# An antibody interface with a MerR-type protein

The target, an HTH merR-type domain-containing protein from Actinomycetota: MPFFDDKMRPVFMISVAAELAEMHPQTLRMYERRGLIRPQRSSKSTRLYSLDDVERLRRIQQLVTECGLNLAGVERVLQMEQEVAALQRRLDELQADMTRLATRAQEELEAVHRSYRKELVPFGSPGEVILVARQRRGRR

The starting antibody Fv: VH: QVQLQESGPGLVKPSQTLSLTCSFSGFSFTKPSDAIGWIRQPSGKGLEWLAHITSSDTKKYNPSLKSRLTISKDTSKNQVSLKITSVTAADTAVYFCARMYGLVRVADSWGQGTLVTVSS VL: DIQMTQSTSSLSASVGDRVTITCRASQSVNNFLNWYQQKPGKAVKLLISWASYLASGVPSRFSGSGSGTDYTLTISSLQQEDFATYFCQQGLYRPATFGQGTKLEIK

The two are predicted to dock like this:
């Protein structure tokens, strides 16, 4: 996102967060009381909402208005969405690990092949002589 | 590289439905707040925000035009479409599609625009 | 709807000039204010977001400032490629709204 620096994310007081989420501030407070959102607090205990908090608020409202869920249902759906996202991240990490391992294995195989070809030195005969299957540098 | 390109009919008769398509490439349309939207500009006039749709299929419309607008997406084709019903001469404009951060409504990449003229 | 007013519709200036373009919102937009550049035949370009954040690839001669209802875009030393129309836009209130534009003409 070129809009904000990853290290310096904005936070908003309830009036701005409510406007961005398109809901009344009292609704934000009610969702907080129900445990559906947990804004951070400033040193003076003022509620501070991140953009992620606003996204969650809009998702909650969507589930209530479009899917007809009660708040217990909303909580369960949000929990499941978080679990799916965590599983996806873990899957991506595993796939990256497998790719790195495959690359390393291919590099090791190529190194073995290069070593093996060096051991194909002719025994003094004219022309090239091919020797089979050496895995270590011998008397090289 | 982010690219967006509008396509439309060029000429539409009054009372008909105007259909526009935005084809995009060069970015992932996967984060829930990622959006593609439509902005128009009548000749010699300012820009007007029409609608946007997020990757999570949240649709937002300019309230003054909401009854006439329909936005949709086809993620398999990397396309977003806008329909405007019952067009009049007031709908003559250059129509832009743009990638935007729908939550804070910043349009960071725009297409070149396509002219649509409403005329008898 | 939030009205965005750019009081100057056209501005003439010479290469090397410092140019200031103003934008006033009908109510506070809390730095949810963006600036765009439009040239004929080209895609619109984001210059400034969040009142003062320079978008990627935008020359440092462009800067934004302001708060509340009053915002400015400044070009510190005008270049020939800066001939364009400039729009402000607020993104806090729905719908997002744009100023009418300021056309910058190079003498």
């Amino acid at each position: 996102m070129p809009f904000f620096d990853d290290k310096m994310r904005p936070v908003f007081m309830i009036s701005v967060a409510a406007e961005l989420a398109e809901m009344h501030p009292q609704t934000l407070r009610m969702y907080e009381r129900r445990g559906l959102i947990r804004p951070q607090r400033s040193s003076k205990s003022t509620r501070l909402y991140s953009l992620d908090d606003v996204e969650r608020l809009r998702r909650i409202q969507q589930l209530v208005t479009e899917c007809g869920l009660n708040l217990a249902g909303v909580e369960r759906v949000l929990q499941m969405e978080q679990e799916v996202a965590a599983l996806q991240r873990r899957l991506d990490e595993l796939q990256a690990d497998m790719t790195r391992l495959a690359t390393r294995a291919q590099e090791e195989l190529e190194a073995v092949h290069r070593s093996y070809r060096k051991e194909l030195v002719p025994f003094g005969s004219p022309g090239e002589v091919i020797l089979v299957a050496r895995q270590r540098r011998g008397r090289r | 590289q982010v690219q967006l390109q509008e396509s439309g009919p060029g000429l539409v008769k009054p009372s008909q439905t105007l259909s526009l398509t935005c084809s995009f490439s060069g970015f992932s349309f996967t984060k829930p707040s990622d959006a593609i939207g439509w902005i128009r500009q009548p000749s010699g006039k300012g820009l007007e925000w029409l609608a946007h749709i997020t990757s999570s299929d949240t649709k937002k419309y300019n309230p003054s035009l909401k009854s006439r607008l329909t936005i949709s997406k086809d993620t398999s084709k990397n396309q977003v479409s806008l329909k405007i019903t019952s067009v009049t001469a007031a709908d003559t404009a250059v129509y832009f599609c743009a990638r935007m951060y729908g939550l804070v409504r910043v349009a960071d990449s725009w297409g070149q625009g396509t002219l649509v003229t409403v005329s008898s | 709807d939030i009205q965005m007013t750019q009081s100057t519709s056209s501005l003439s200036a010479s290469v090397g000039d410092r140019v200031t373009i103003t934008c006033r919102a009908s109510q506070s937009v809390n730095n949810f204010l963006n600036w765009y550049q439009q040239k004929p035949g080209k895609a619109v370009k984001l210059l400034i977001s969040w009142a003062s954040y320079l978008a990627s690839g935008v020359p440092s001669r462009f800067s934004g400032s302001g708060s509340g209802t009053d915002y400015t875009l400044t070009i510190s030393s005008l270049q020939q490629e800066d001939f364009a129309t400039y729009f402000c836009q607020q993104g806090l209130y729905r719908p997002a709204t744009f100023g009418q534009g300021t056309k910058l003409e190079i003498k």

The site includes the target's nonpolar N-terminus (M1 to F4), a stretch running from F12, V16 and L20 to acidic E19 and E22, and a helix bearing L51, V54, E55 and R58. Numbering is sequential along each chain and follows no antibody scheme.

None of these antibodies was made or assayed; their structures and binding effects are predictions. Each mutant is built on and compared with the working design, the best sequence up to that point.

## The target's N-terminus and the heavy-chain CDR3

Heavy-chain D108Y with light-chain A55E increases predicted affinity, and both edits enter the working design. The old aspartate only grazes target P2 and the alanine has no steady partner, whereas both new side chains rest against that proline. Better coverage of the N-terminus may explain the gain.

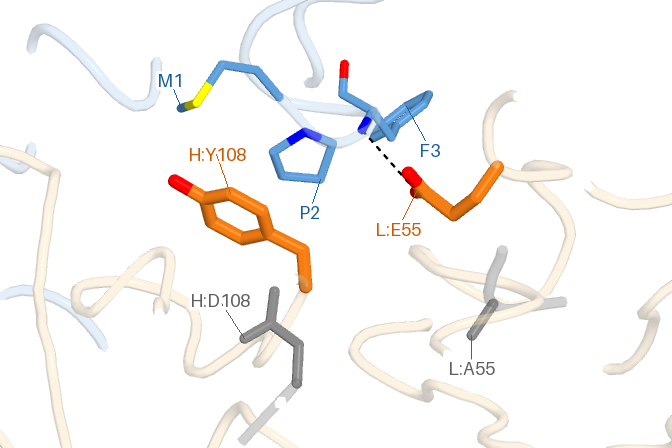
Heavy-chain D108Y and light-chain A55E beside target M1, P2 and F3, with old side chains gray, new ones orange and target residues blue. These views use one predicted model apiece and draw its polar contacts as dashes; the text counts only contacts that most of the models share.

Heavy-chain V106F/Y108R is predicted to bind more weakly and is set aside. The phenylalanine reaches target F3, where valine only brushed F4, but the arginine gives up target P2. Light-chain W50 and Y53 also lose contacts, so one new aromatic contact seems not to repay the disturbance.

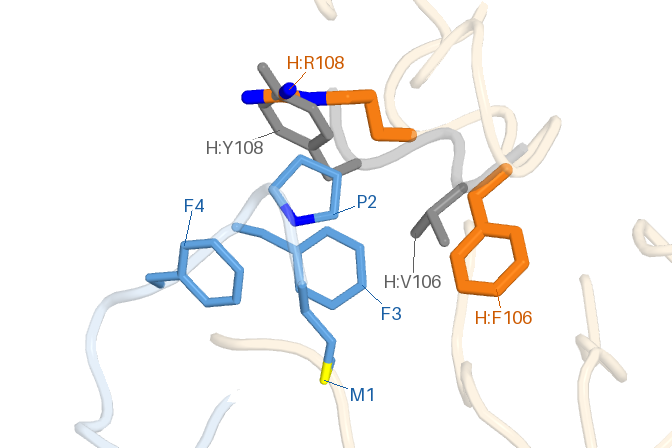
Heavy-chain V106F/Y108R with target M1 through F4.

Heavy-chain L103I/V104T leaves predicted affinity about the same, so the working design stands. Isoleucine trades target L51 for L20 while keeping V54, E55 and R58, and position 104 shifts from target F4 to F3. These similarly sized replacements appear mainly to exchange contacts.

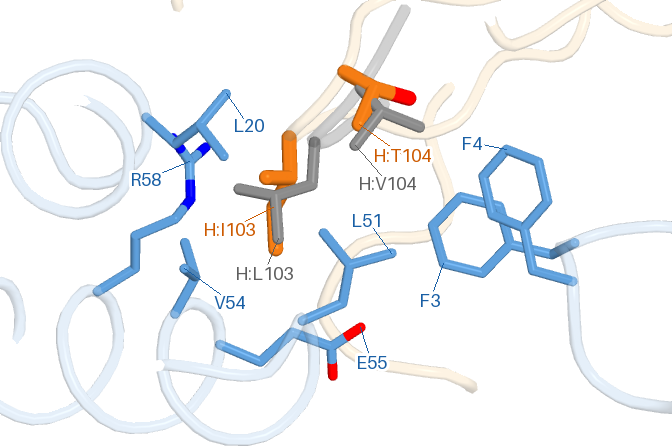
Heavy-chain L103I/V104T among target F3, F4, L20, L51, V54, E55 and R58.

## The light-chain face

With light-chain E55M/L92P, predicted affinity decreases sharply. In the working design, the glutamate touches target P2 and the leucine lies against target E19 and L20. The mutant cannot be placed reliably on the target, so its contacts offer no explanation, although proline might distort the light-chain CDR3.

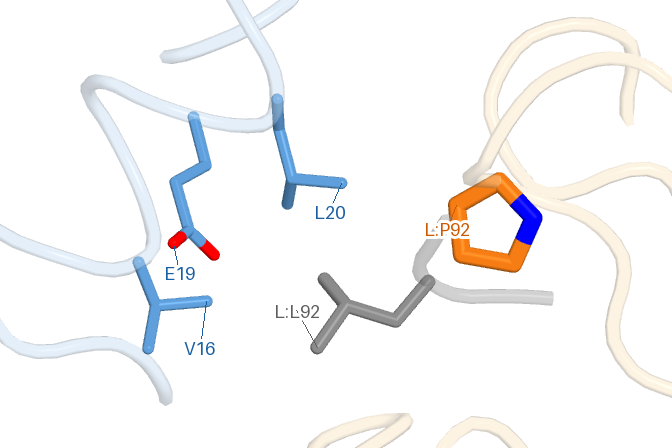
Light-chain L92P with target V16, E19 and L20.

Light-chain L92K/Y93H is computed to be unfavorable. Lysine forms a salt bridge with target E19, but the leucine's contact with L20 and the tyrosine's with E19 disappear. The antibody also sits differently, so it is only a tentative inference that nonpolar contact is worth more here than a charge pair.

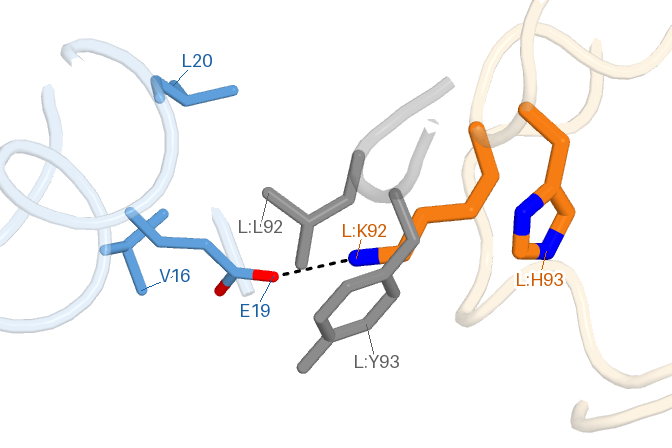
Light-chain L92K/Y93H near target V16, E19 and L20.

Combining heavy-chain S33D with light-chain W50S decreases predicted affinity. The aspartate puts a negative charge near target E55, which serine only skimmed. The tryptophan spans target F3, F4, P10 and F12, while its small replacement meets only P2. Repulsion and lost aromatic surface could both contribute.

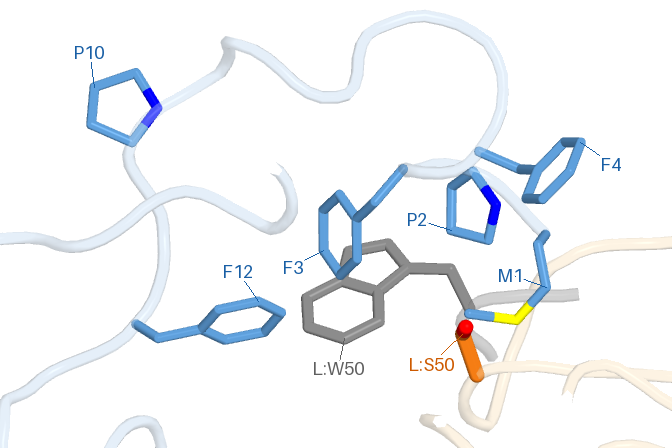
Light-chain W50S with target M1 through F4, P10 and F12.

## Around target E22 and R58

Heavy-chain K60R/G102D is predicted to bind more tightly and becomes the working design. Arginine, like lysine, pairs with target E22 while lying near positively charged R58. The aspartate adds a salt bridge to target R58 where glycine had no steady contact. That bridge is a plausible cause, but the edits are not separated, and hydrogen bonds also appear from heavy-chain S33 to target E55 and from light-chain E55 to the target M1 backbone.

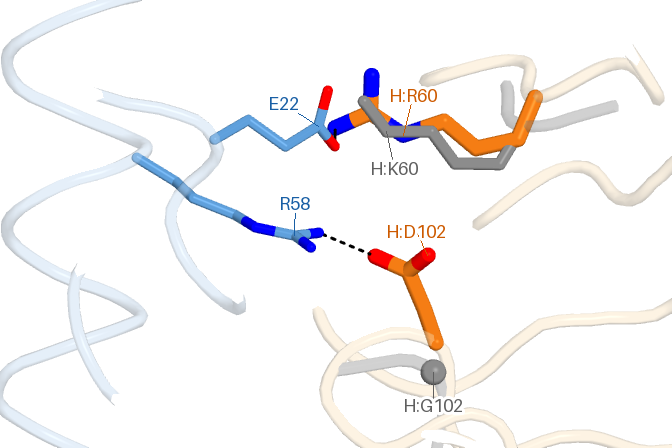
Heavy-chain K60R/G102D beside target E22 and R58.

Heavy-chain L103I with light-chain E55A is predicted to bind more weakly. Isoleucine loses target L51, and alanine loses the glutamate's contact and backbone hydrogen bond with target M1. Since the earlier mutant containing heavy-chain L103I was neutral, the alanine is the likelier cause.

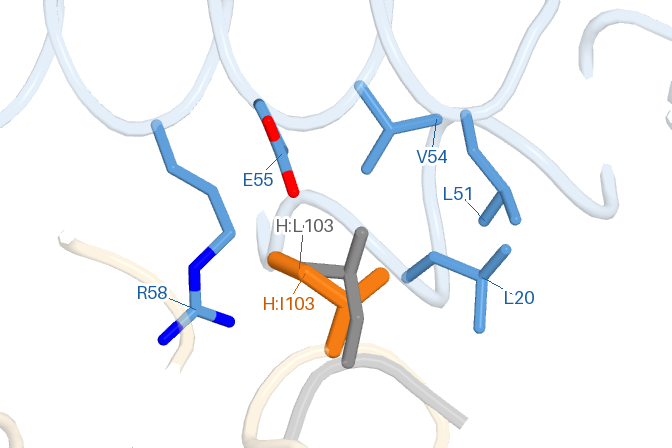
Heavy-chain L103I among target L20, L51, V54, E55 and R58.

For heavy-chain L103I/V104P, the decrease in predicted affinity is large. Isoleucine keeps only target V54 and R58, although proline retains target F4 and picks up L51. The hydrogen bonds from heavy-chain S33 and light-chain E55 both vanish, suggesting that proline's rigid backbone unsettles the wider fit.

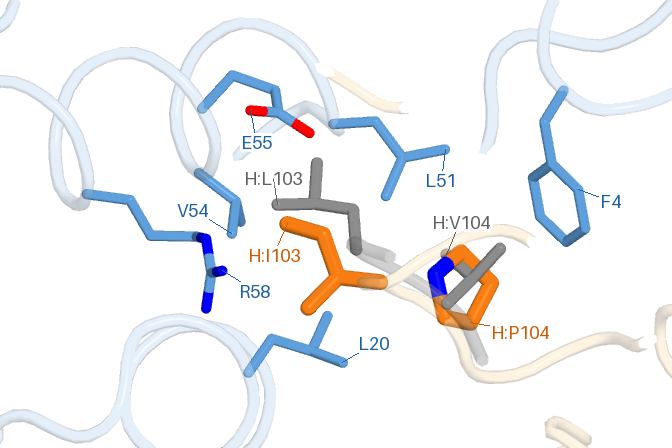
Heavy-chain L103I/V104P with target F4, L51, V54, E55 and R58.

Light-chain Y93K/R94N is computed to be strongly unfavorable. Lysine still lies against target E19, as tyrosine did. Asparagine, however, hardly reaches target E22, giving up the arginine's salt bridge there and its hydrogen bond to the E19 backbone. Position 94 probably needs both length and positive charge.

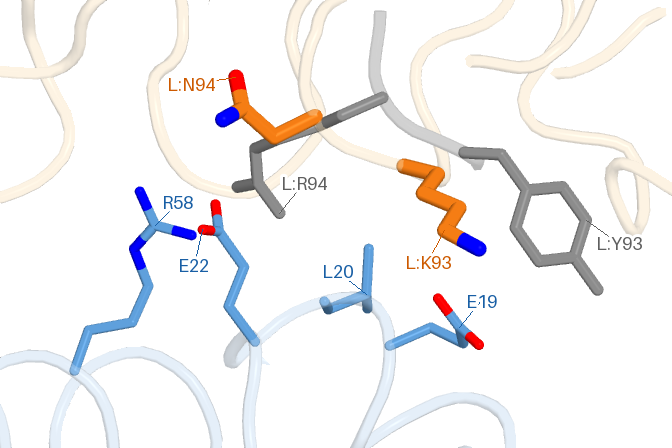
Light-chain Y93K/R94N near target E19, L20, E22 and R58.

With heavy-chain S33H/L103I, predicted affinity increases, and both edits are carried forward. Histidine replaces the serine's hydrogen bond to target E55 with contact across E55 and R58, while isoleucine keeps V54, E55 and R58 but releases L51. The ring may cover this helix better, though neither edit is tried alone.

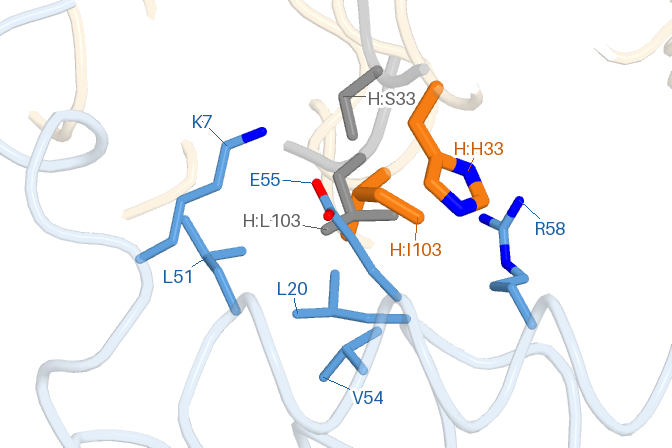
Heavy-chain S33H/L103I against target L51, V54, E55 and R58.

Heavy-chain D102K with light-chain R94N is predicted to bind far more weakly. The salt bridges to target R58 and E22 are both lost, leaving lysine just brushing target E55 and asparagine just brushing E22. New nonpolar contacts elsewhere apparently cannot compensate.

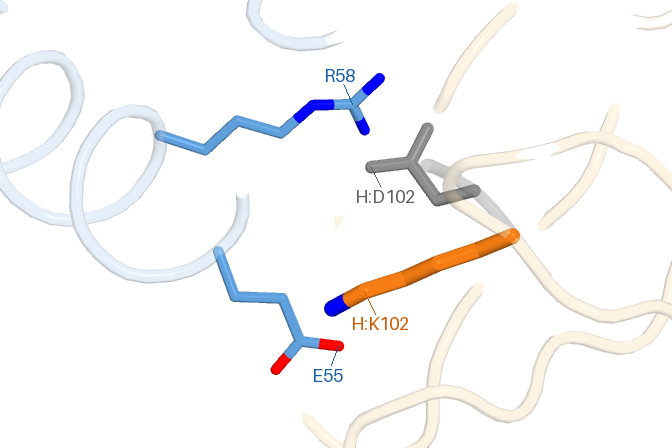
Heavy-chain D102K beside target E55 and R58.

Pairing heavy-chain V106L with light-chain R94E greatly decreases predicted affinity. Position 106 moves from target M1 to F4, and the glutamate sets a like charge beside target E22 in place of a salt bridge. Every mutant that removes light-chain R94 fares much worse, which points to that arginine, although each carries a second edit.

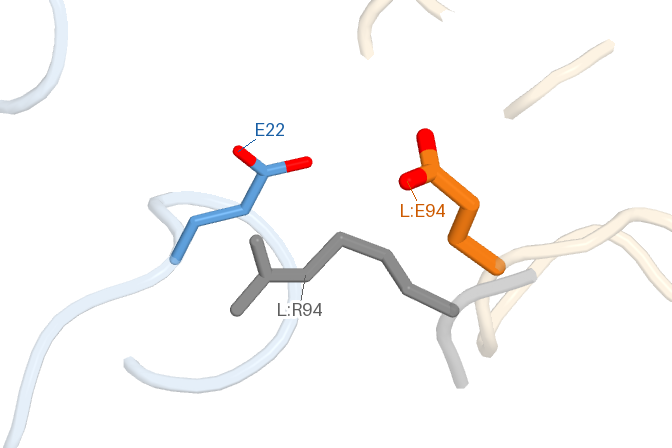
Light-chain R94E beside target E22.

## Aromatic contacts and their charged neighbors

Heavy-chain D102E with light-chain F32Y is computed to be highly unfavorable. Glutamate keeps the bridge to target R58, and tyrosine keeps target F12, V16 and L20. Light-chain W50 loses target F12, but the contacts do not explain so large an effect. The longer acid may fit poorly, or the added hydroxyl may be costly to bury.

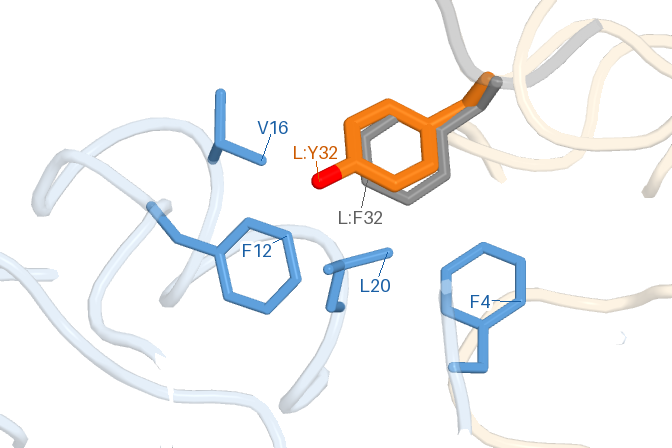
Light-chain F32Y among target F4, F12, V16 and L20.

Heavy-chain R60H with light-chain E55L lowers predicted affinity. Histidine, shorter and mostly uncharged, loses the salt bridge to target E22, and leucine loses the hold on target M1. Several heavy-chain residues gain contact with target F3, seemingly too little to replace those polar interactions.

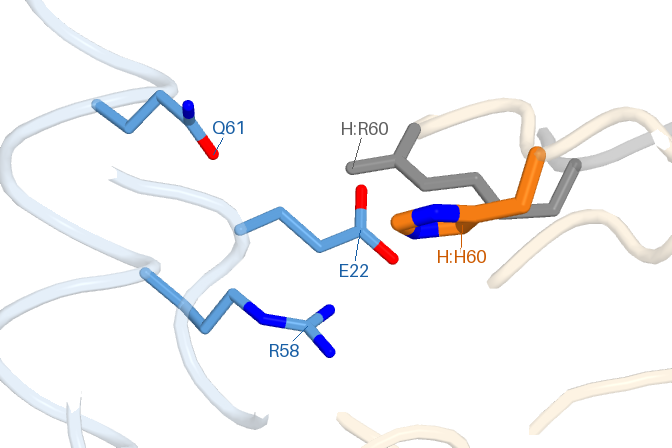
Heavy-chain R60H near target E22, R58 and Q61.

The mutant with heavy-chain Y101R and light-chain W50M is predicted to bind much more weakly. The tyrosine lies against target M1, L51 and E55 and hydrogen-bonds to E55, whereas arginine offers only a salt bridge to that glutamate. Methionine keeps target F3 and F4 but misses F12. Broad rings may suit these positions because each spans separate parts of the target.

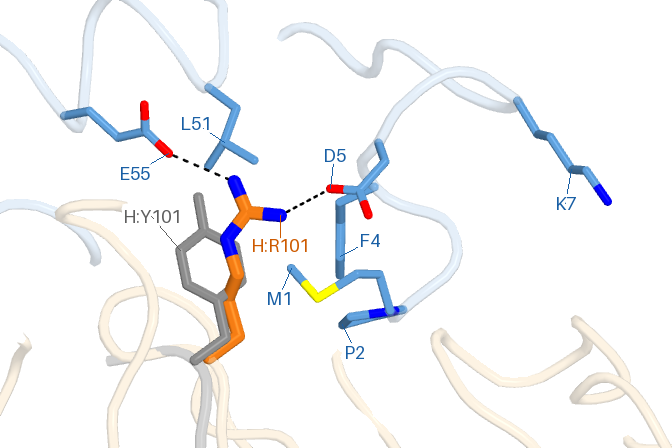
Heavy-chain Y101R with target M1, P2, F4, L51 and E55.

## The whole interface

The best design overall carries heavy-chain S33H/K60R/G102D/L103I/D108Y and light-chain A55E. It is predicted to bind far more tightly than the start, with moderate confidence in the modelled interface.

Its sequence: VH: QVQLQESGPGLVKPSQTLSLTCSFSGFSFTKPHDAIGWIRQPSGKGLEWLAHITSSDTKRYNPSLKSRLTISKDTSKNQVSLKITSVTAADTAVYFCARMYDIVRVAYSWGQGTLVTVSS VL: DIQMTQSTSSLSASVGDRVTITCRASQSVNNFLNWYQQKPGKAVKLLISWASYLESGVPSRFSGSGSGTDYTLTISSLQQEDFATYFCQQGLYRPATFGQGTKLEIK

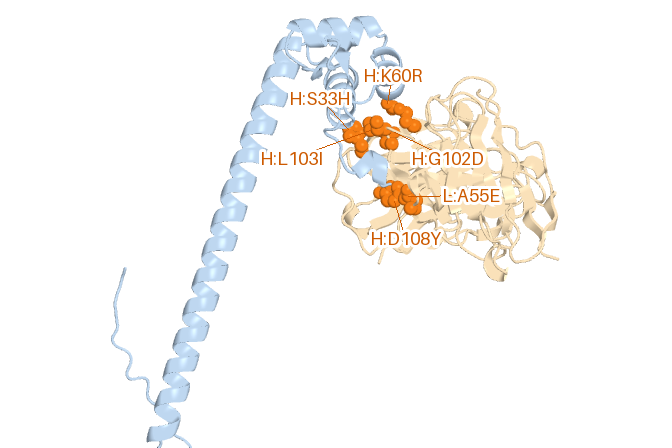
The final complex, with the target pale blue, the antibody pale orange and side chains that differ from the start as orange spheres.

The predictions favor matched charges beside broad nonpolar contact, though paired edits leave each residue's share uncertain. Target E22 is best met by long positive side chains, at light-chain R94 and heavy-chain R60 and R105, and target R58 by aspartate at heavy-chain 102. Heavy-chain H33 and I103 cover the helix around that arginine.

For the nonpolar surfaces, the predictions favor rings at heavy-chain Y101 and light-chain F32 and W50, with leucine at light-chain 92. Heavy-chain Y108 and a hydrogen-bonding glutamate at light-chain 55 hold target M1. They disfavor mutants that place acids beside target E22 or E55, put proline at heavy-chain 104 or light-chain 92, or give up the large aromatic side chains. Even conservative replacements at heavy-chain 102 and light-chain 32 are predicted to be costly when made together.